The surface that this nanobody covered on its target, an N-acetylglutamate synthase from Micromonosporaceae, was a sheet of strands rich in aromatic and aliphatic side chains, bordered by a loop of valines, alanines and prolines. Every structure and effect described here was predicted, and none was measured.

The target sequence: MPDISYHGRVFVPVVVAPAVQSTEETPRGRFSQQGDLVRGEYSGGWLRGGSMVGVCDRDGTVEGVYCLAFGNGDMVAGRCRYEPTVLADGRLRIAEHWERFDGSAGVSYIEEVTDDAGATAPSRRGEEH

The starting nanobody: QVQLVESGGGSVQAGGSLRLSCAASGNTSGIYYFGWFRQAPGKEREGVAALEPFYRTTYYADSVKGRFTVSLDNAKNTVYLQMNSLKPEDTALYYCAAIVFENGYEDDDDGDDYYWGQGTQVTVSA

Predicted complex (target, then binder):
Amino acid sequence: MPDISYHGRVFVPVVVAPAVQSTEETPRGRFSQQGDLVRGEYSGGWLRGGSMVGVCDRDGTVEGVYCLAFGNGDMVAGRCRYEPTVLADGRLRIAEHWERFDGSAGVSYIEEVTDDAGATAPSRRGEEH
Amino acid sequence: QVQLVESGGGSVQAGGSLRLSCAASGNTSGIYYFGWFRQAPGKEREGVAALEPFYRTTYYADSVKGRFTVSLDNAKNTVYLQMNSLKPEDTALYYCAAIVFENGYEDDDDGDDYYWGQGTQVTVSA
Repeated sequence: MPDISYHGRVFVPVVVAPAVQSTEETPRGRFSQQGDLVRGEYSGGWLRGGSMVGVCDRDGTVEGVYCLAFGNGDMVAGRCRYEPTVLADGRLRIAEHWERFDGSAGVSYIEEVTDDAGATAPSRRGEEH
Repeated sequence: QVQLVESGGGSVQAGGSLRLSCAASGNTSGIYYFGWFRQAPGKEREGVAALEPFYRTTYYADSVKGRFTVSLDNAKNTVYLQMNSLKPEDTALYYCAAIVFENGYEDDDDGDDYYWGQGTQVTVSA
């Protein structure tokens, strides 16, 4: 059994540098886990929907595949690896290393929220004194 | 290192359109956000638009919302800013930025997490 569980957790994208004032509704990832099997559902913002499935190791690292459908009709899929950090209050912050099957790649950061209704994206972790 | 090259600036009459391009090269796998910024003479640099490539979440300044659209061509690693219904107030030097989050958590009071292009001029005449 992994030491970290994704079950029942909800994540939103981390906004690193909100140089622009306008904030739209953001996507949310809602996760469940049975043993080492992790499932996630993405929704909100301009996503019509999305899913992931992956396998979690003992350190909480997840290797998986995902798909996303966007409001303009585009669809993408790829592989991902989640690298978690446990925050001081027990919430998770995840580095999502992604690679689409079309060959594009990058990293995304998501952070757990405790209230999945109406919440804004979290600030970067270094802003408190 | 990430290198960014903007193009597509120019002069246009009010009501016109322009499309800016920003080609990214180098180690782009660490990029978290692309951003468009602008600076008019005598003013502070301000954010115009941003895009997160995984979720394709887009952000716009209120002054450009509904007129400007940011987009990404993954195959060309190129970010675009489509600017419609241009106003004289949009006249500025426009910069593309790439935000890299890796290993930059320790100090948020400078621009170490940003890579910038040299900028491209947009001039909108009345």

Residues are numbered sequentially along each chain, without an antibody numbering scheme. At the outset, the binder's CDR2 lay across the sheet, presenting P53, F54, Y55 and R56. From CDR1, Y32 hydrogen-bonded to the backbone of target V14 and Y109, while CDR3 met target V16, A17, R93 and Y109. Each variant was compared with the parent sequence, meaning the best design up to that point, and all edits were in the binder.

The first variant, D109E in CDR3, ranked about the same as the parent sequence. The aspartate had made no lasting contact, and the longer glutamate only grazed target R124. Opposite charges can attract, but so marginal an encounter apparently added little, and the edit was not kept.

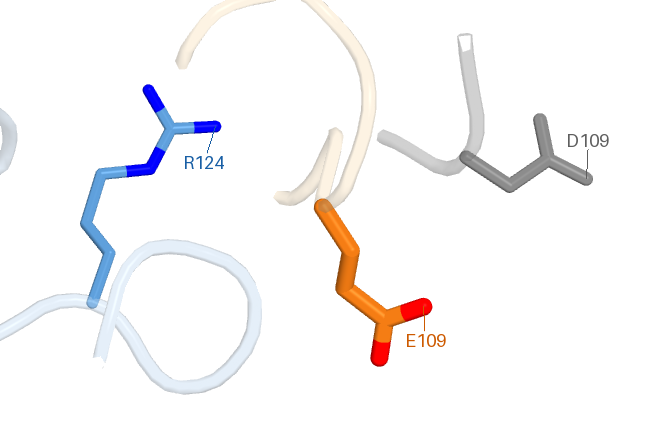
D109E near target R124, with the old binder laid onto the new pose, the old side chain in gray, the new one in orange and the target in blue. Throughout, dashed lines are the polar contacts of just the one model drawn; the text goes by what most predictions agree on, which may be fewer bonds.

With F54L and R56L together in CDR2, computed binding went down. F54 had rested against target Y66, L68, W98 and S108, its backbone hydrogen-bonded to R100. Leucine kept those neighbors and reached E96, but lost the hydrogen bond. At binder position 56, leucine lay against target W46 and F70, giving up arginine's salt bridge to D74. Binder Y55 also slipped off target P13 and P27. The new nonpolar contacts seemingly did not repay these losses, though neither edit could be blamed individually.

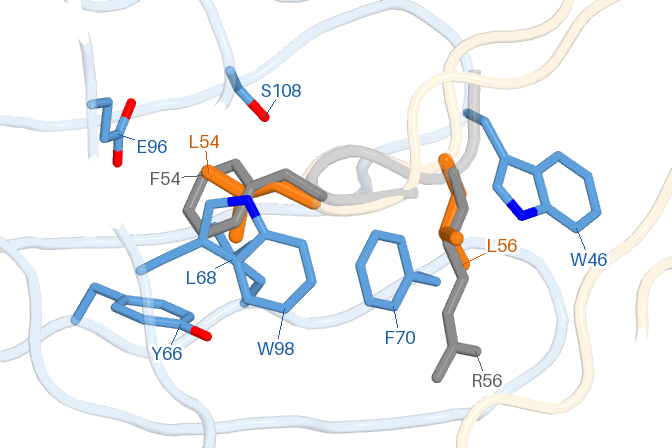
F54L and R56L among target W46, Y66, L68, F70, E96, W98 and S108.

Combining Y55V in CDR2 with F101W in CDR3 gave a much poorer predicted binder, with no reliable placement on the target. Y55 had stretched across target P13, P27, Y42, L47 and I110 and hydrogen-bonded to E96, work for which valine has neither the reach nor the hydroxyl. Tryptophan also added bulk where F101 had met target V16, R93 and Y109, so either edit could have contributed.

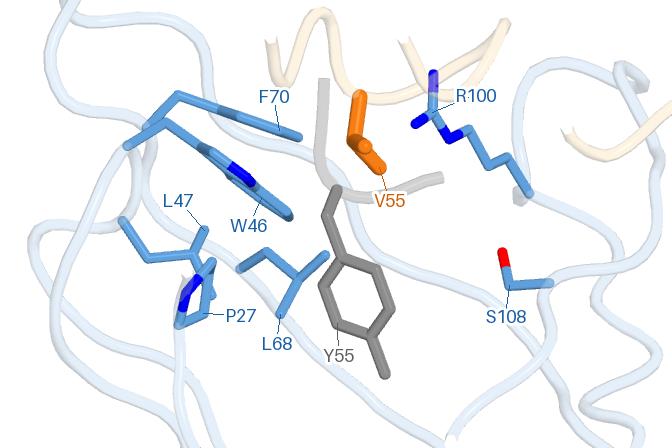
Y55V with target P27, W46, L47, L68, F70, R100 and S108.

S29V in CDR1, paired with F101L, left computed binding essentially unchanged. Valine, like serine, only brushed target G106 and V107. L101 stayed against target Y109 but let go of V16 and R93, while binder F37 picked up target P18. An aromatic ring at binder position 101 therefore seemed dispensable, at least in this combination.

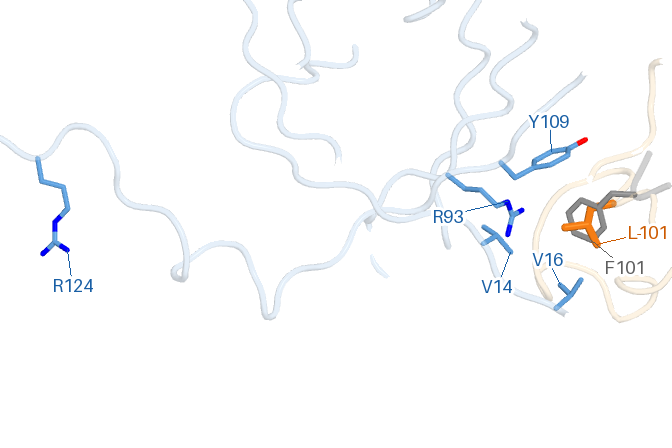
F101L with target V14, V16, R93, Y109 and R124.

The pair F54A and R56L was expected to reduce affinity sharply, and the model could not place this variant with confidence. The earlier variant with leucine at both positions had at least held a pose. The difference pointed to binder position 54, where a lone methyl group presumably left the space between target Y66, L68 and W98 unfilled.

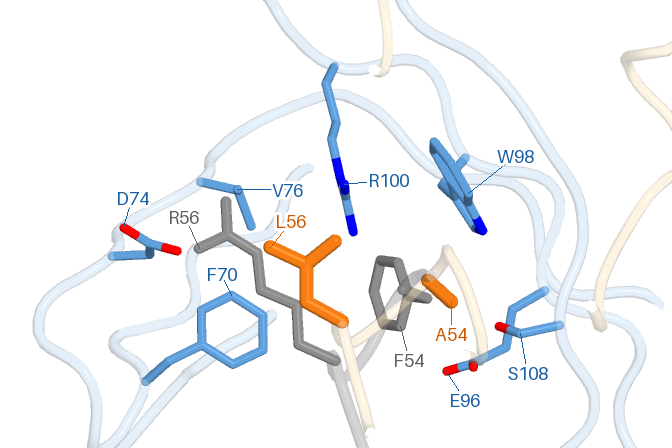
F54A and R56L with target F70, D74, V76, E96, W98, R100 and S108.

Next came S29M with the CDR2 edit E52T, which ranked far worse and yielded no dependable pose. Both original residues had been marginal to the interface, S29 near target A105, G106 and V107, and E52 near V107 and S108. Such faint contacts did not explain so large a drop.

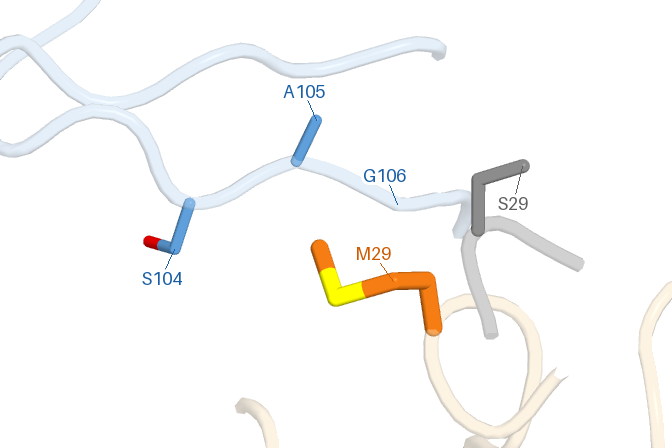
S29M beside target S104, A105 and G106.

On its own, F54Y was computed to be unfavorable. Tyrosine retained phenylalanine's contacts with target Y66, L68, W98, S108 and R100, although neighboring binder P53 lost its backbone hydrogen bond to R100. The added hydroxyl gained no hydrogen bond. Burying a polar group without a partner is costly, which may be why this conservative edit fared poorly.

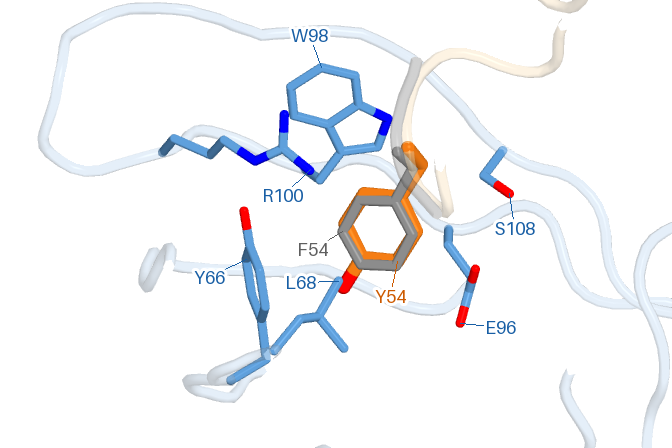
F54Y among target Y66, L68, E96, W98, R100 and S108.

When F54M was combined with Y59D, also in CDR2, the variant was a poorer predicted binder. Methionine preserved phenylalanine's contacts except for target L68. Y59 had leaned on target V20, and aspartate extended that contact to Q21 and S22, with a hydrogen bond to the S22 backbone. Meanwhile binder Y55 left target P27 and Y42 and gained L68 and the backbone of W46. New hydrogen bonds alone were evidently not enough.

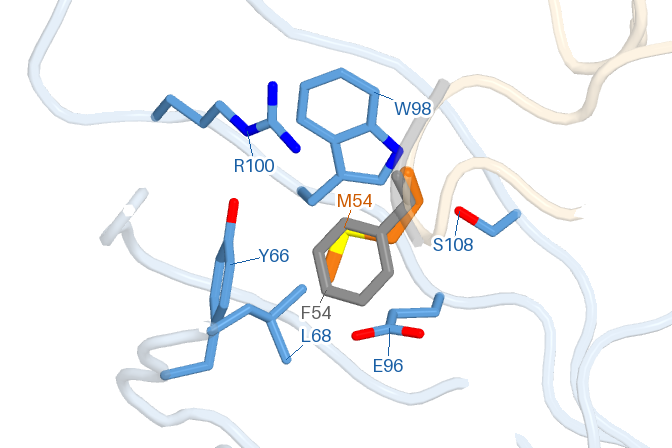
F54M among target Y66, L68, E96, W98, R100 and S108.

F54W with the CDR3 edit Y114Q sent computed binding steeply down, leaving no trustworthy pose. Tryptophan's double ring may have been too large for phenylalanine's place beside target Y66 and W98. However, the ring of Y114, which had covered target A17, was removed at the same time, so the cause stayed uncertain.

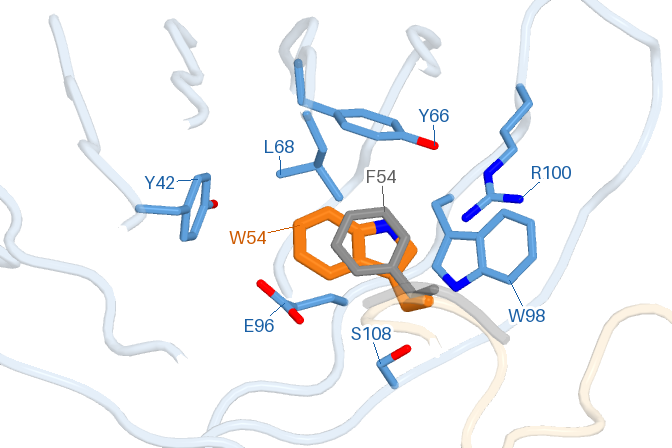
F54W with target Y42, Y66, L68, E96, W98, R100 and S108.

A variant carrying P53T and, in CDR3, D113Y ranked worse. Proline had sat against target W98 with a backbone hydrogen bond to R100, whereas threonine scarcely reached W98 and lacked that bond. Binder Y32 also lost target V16. Neither residue at binder position 113 engaged the target steadily, making the loss of proline's rigid, nonpolar ring the likelier cause.

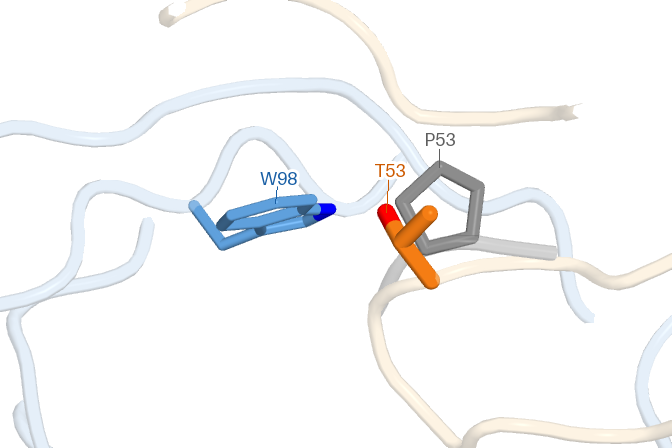
P53T beside target W98.

Together, P53A and Y55S were computed to be strongly unfavorable, and no convincing pose emerged. Alanine offered less surface to target W98 than proline had, and serine, despite its hydroxyl, could hardly span the nonpolar patch that tyrosine had covered. The edits probably weakened adjoining parts of the CDR2 contact.

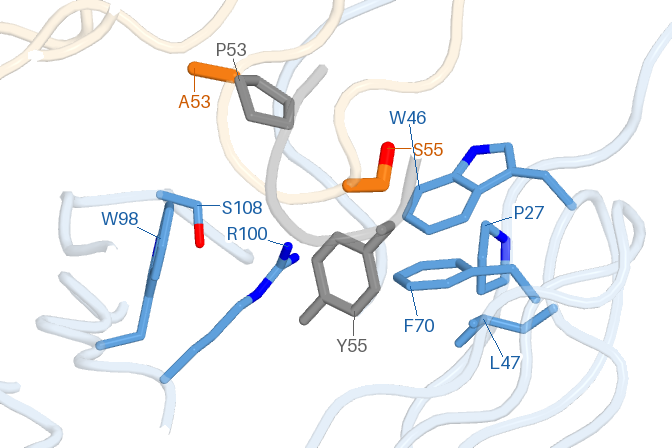
Y55S and P53A with target P27, W46, L47, F70, W98, R100 and S108.

The CDR3 charge reversal E102R was expected to leave affinity about where it was. Glutamate had only skimmed target Y109, and arginine found no stable partner. Charge probably mattered little at a position so loosely involved.

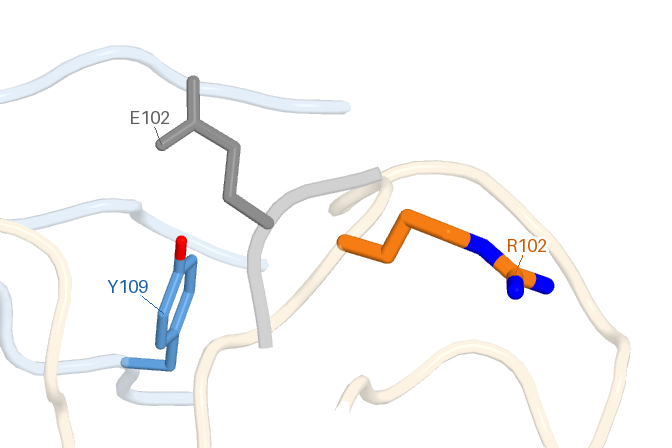
E102R near target Y109.

Y55V with Y114I ranked far below the parent sequence, again without a credible pose. The edits removed the rings that had met the target's P13 and L47 patch and its A17, respectively. Every variant that shortened binder Y55 had now fared very badly, suggesting that this tyrosine was an anchor, although it was never edited alone.

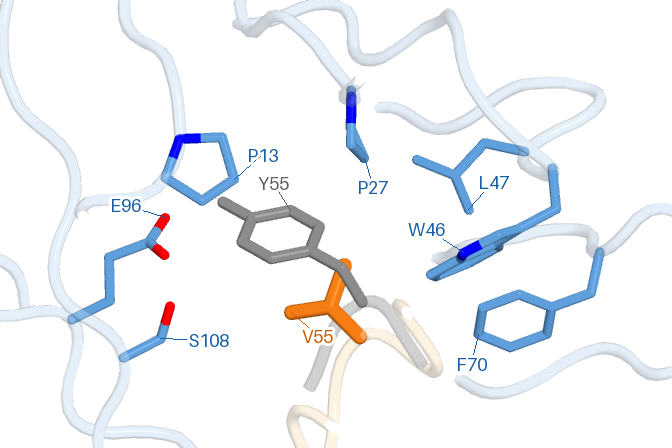
Y55V with target P13, P27, W46, L47, F70, E96 and S108, the variant laid onto the earlier design's pose.

F54M by itself was computed to be roughly neutral and was not retained. Flexible and nonpolar, methionine kept target Y66, W98, S108 and the backbone bond to R100, though not L68. Binder Y33 gained target A17, and binder Y60 formed a backbone hydrogen bond with target Q21. This result implicated Y59D in the earlier pair's decline. Binder P53 lost its bond to R100 here too, so that loss alone was unlikely to explain F54Y.

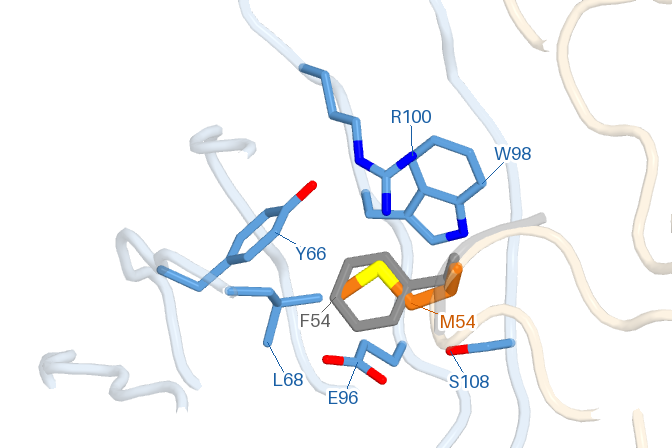
F54M with target Y66, L68, E96, W98, R100 and S108.

The CDR3 edit D112L was expected to enhance affinity, and this variant became the parent sequence. Aspartate had made no consistent contact, but leucine settled against target V16, a natural partner for a nonpolar side chain. The pose shifted as well: binder Y33 hydrogen-bonded to the V16 backbone, and both Y33 and Y59 met target A17. The gain plausibly came from this closer fit along the target's loop as well as from the leucine itself.

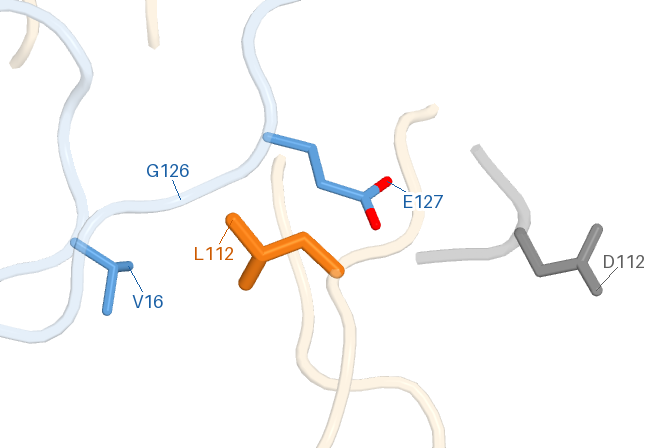
D112L with target V16, G126 and E127, the old binder laid onto the new pose.

On that background, D107L and D109E in CDR3 made a better predicted binder, and both were carried forward. D107 had hovered at the edge of target R93, whereas leucine nestled against V14, R93 and Y109. Arginine's long hydrocarbon stem can support such packing. Binder Y32, Y33 and E52 all gained target V15, although binder D108 lost a salt bridge to R93 and Y59 left A17. E109 only brushed target V16 and P18, and D109E had been neutral on the earlier parent, so the leucine was the more probable source of the gain.

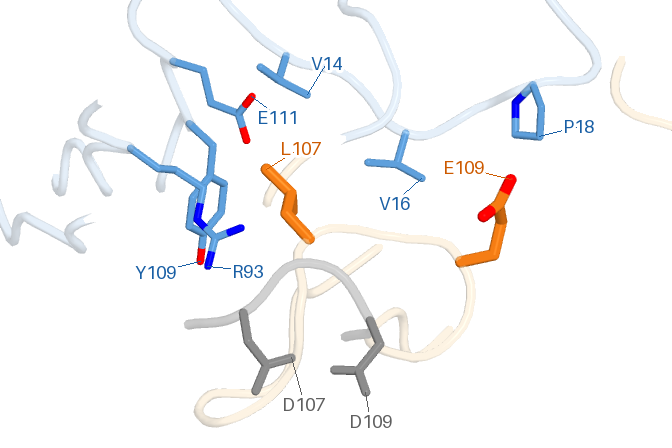
D107L and D109E with target V14, V16, P18, R93, Y109 and E111, the old binder laid onto the new pose.

With Y105Q and E106S added to CDR3, computed binding fell, and the parent sequence stood. Both original residues had lightly touched target R93, and neither replacement held a contact. Binder Y32 and E52 lost target V15, and Y33 lost its packing against V16, hinting that the edited residues had supported the interface indirectly.

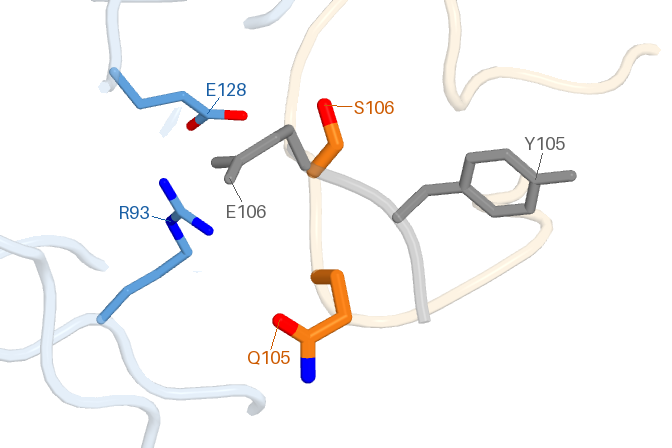
Y105Q and E106S near target R93 and E128.

The best design overall thus carried D107L, D109E and D112L. It ranked far better than the starting nanobody, and its interface was predicted with confidence.

Its sequence: QVQLVESGGGSVQAGGSLRLSCAASGNTSGIYYFGWFRQAPGKEREGVAALEPFYRTTYYADSVKGRFTVSLDNAKNTVYLQMNSLKPEDTALYYCAAIVFENGYELDEDGLDYYWGQGTQVTVSA

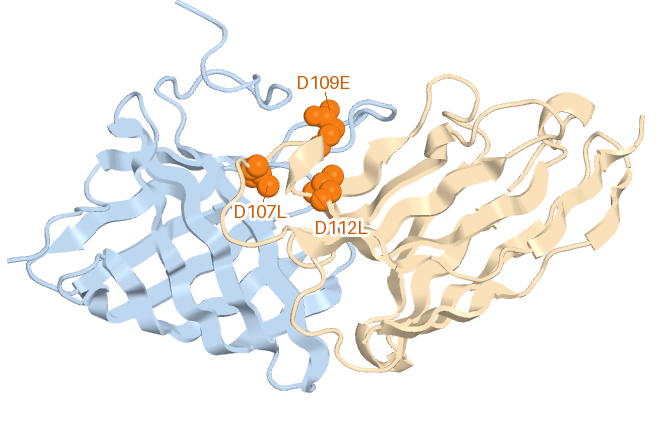
The whole final complex, with the target in pale blue, the binder in pale orange and the side chains that differ from the start as orange spheres.

For this target, the predictions favored an intact CDR2 on the sheet. That meant proline at binder position 53 against target W98, phenylalanine or methionine at 54 beside Y66 and W98, and tyrosine at 55 covering nonpolar residues while bonding to E96. Binder R56 supplied a salt bridge to target D74, though its value was never isolated. Along the target's loop, the favored design used binder Y32 and Y33 for backbone hydrogen bonds, Y59 for packing, and leucines at 107 and 112 to cover target V14, Y109 and V16.

The predictions argued against a hydroxyl at binder position 54 and, less directly, against very small or very bulky residues there, short side chains at 55, aspartate at 59, and replacing P53 or the Y105 and E106 pair. Edits to loosely engaged charges at 102 and 109 did little alone. Computed binding rose when idle CDR3 aspartates gave way to leucines within reach of the target's nonpolar surface.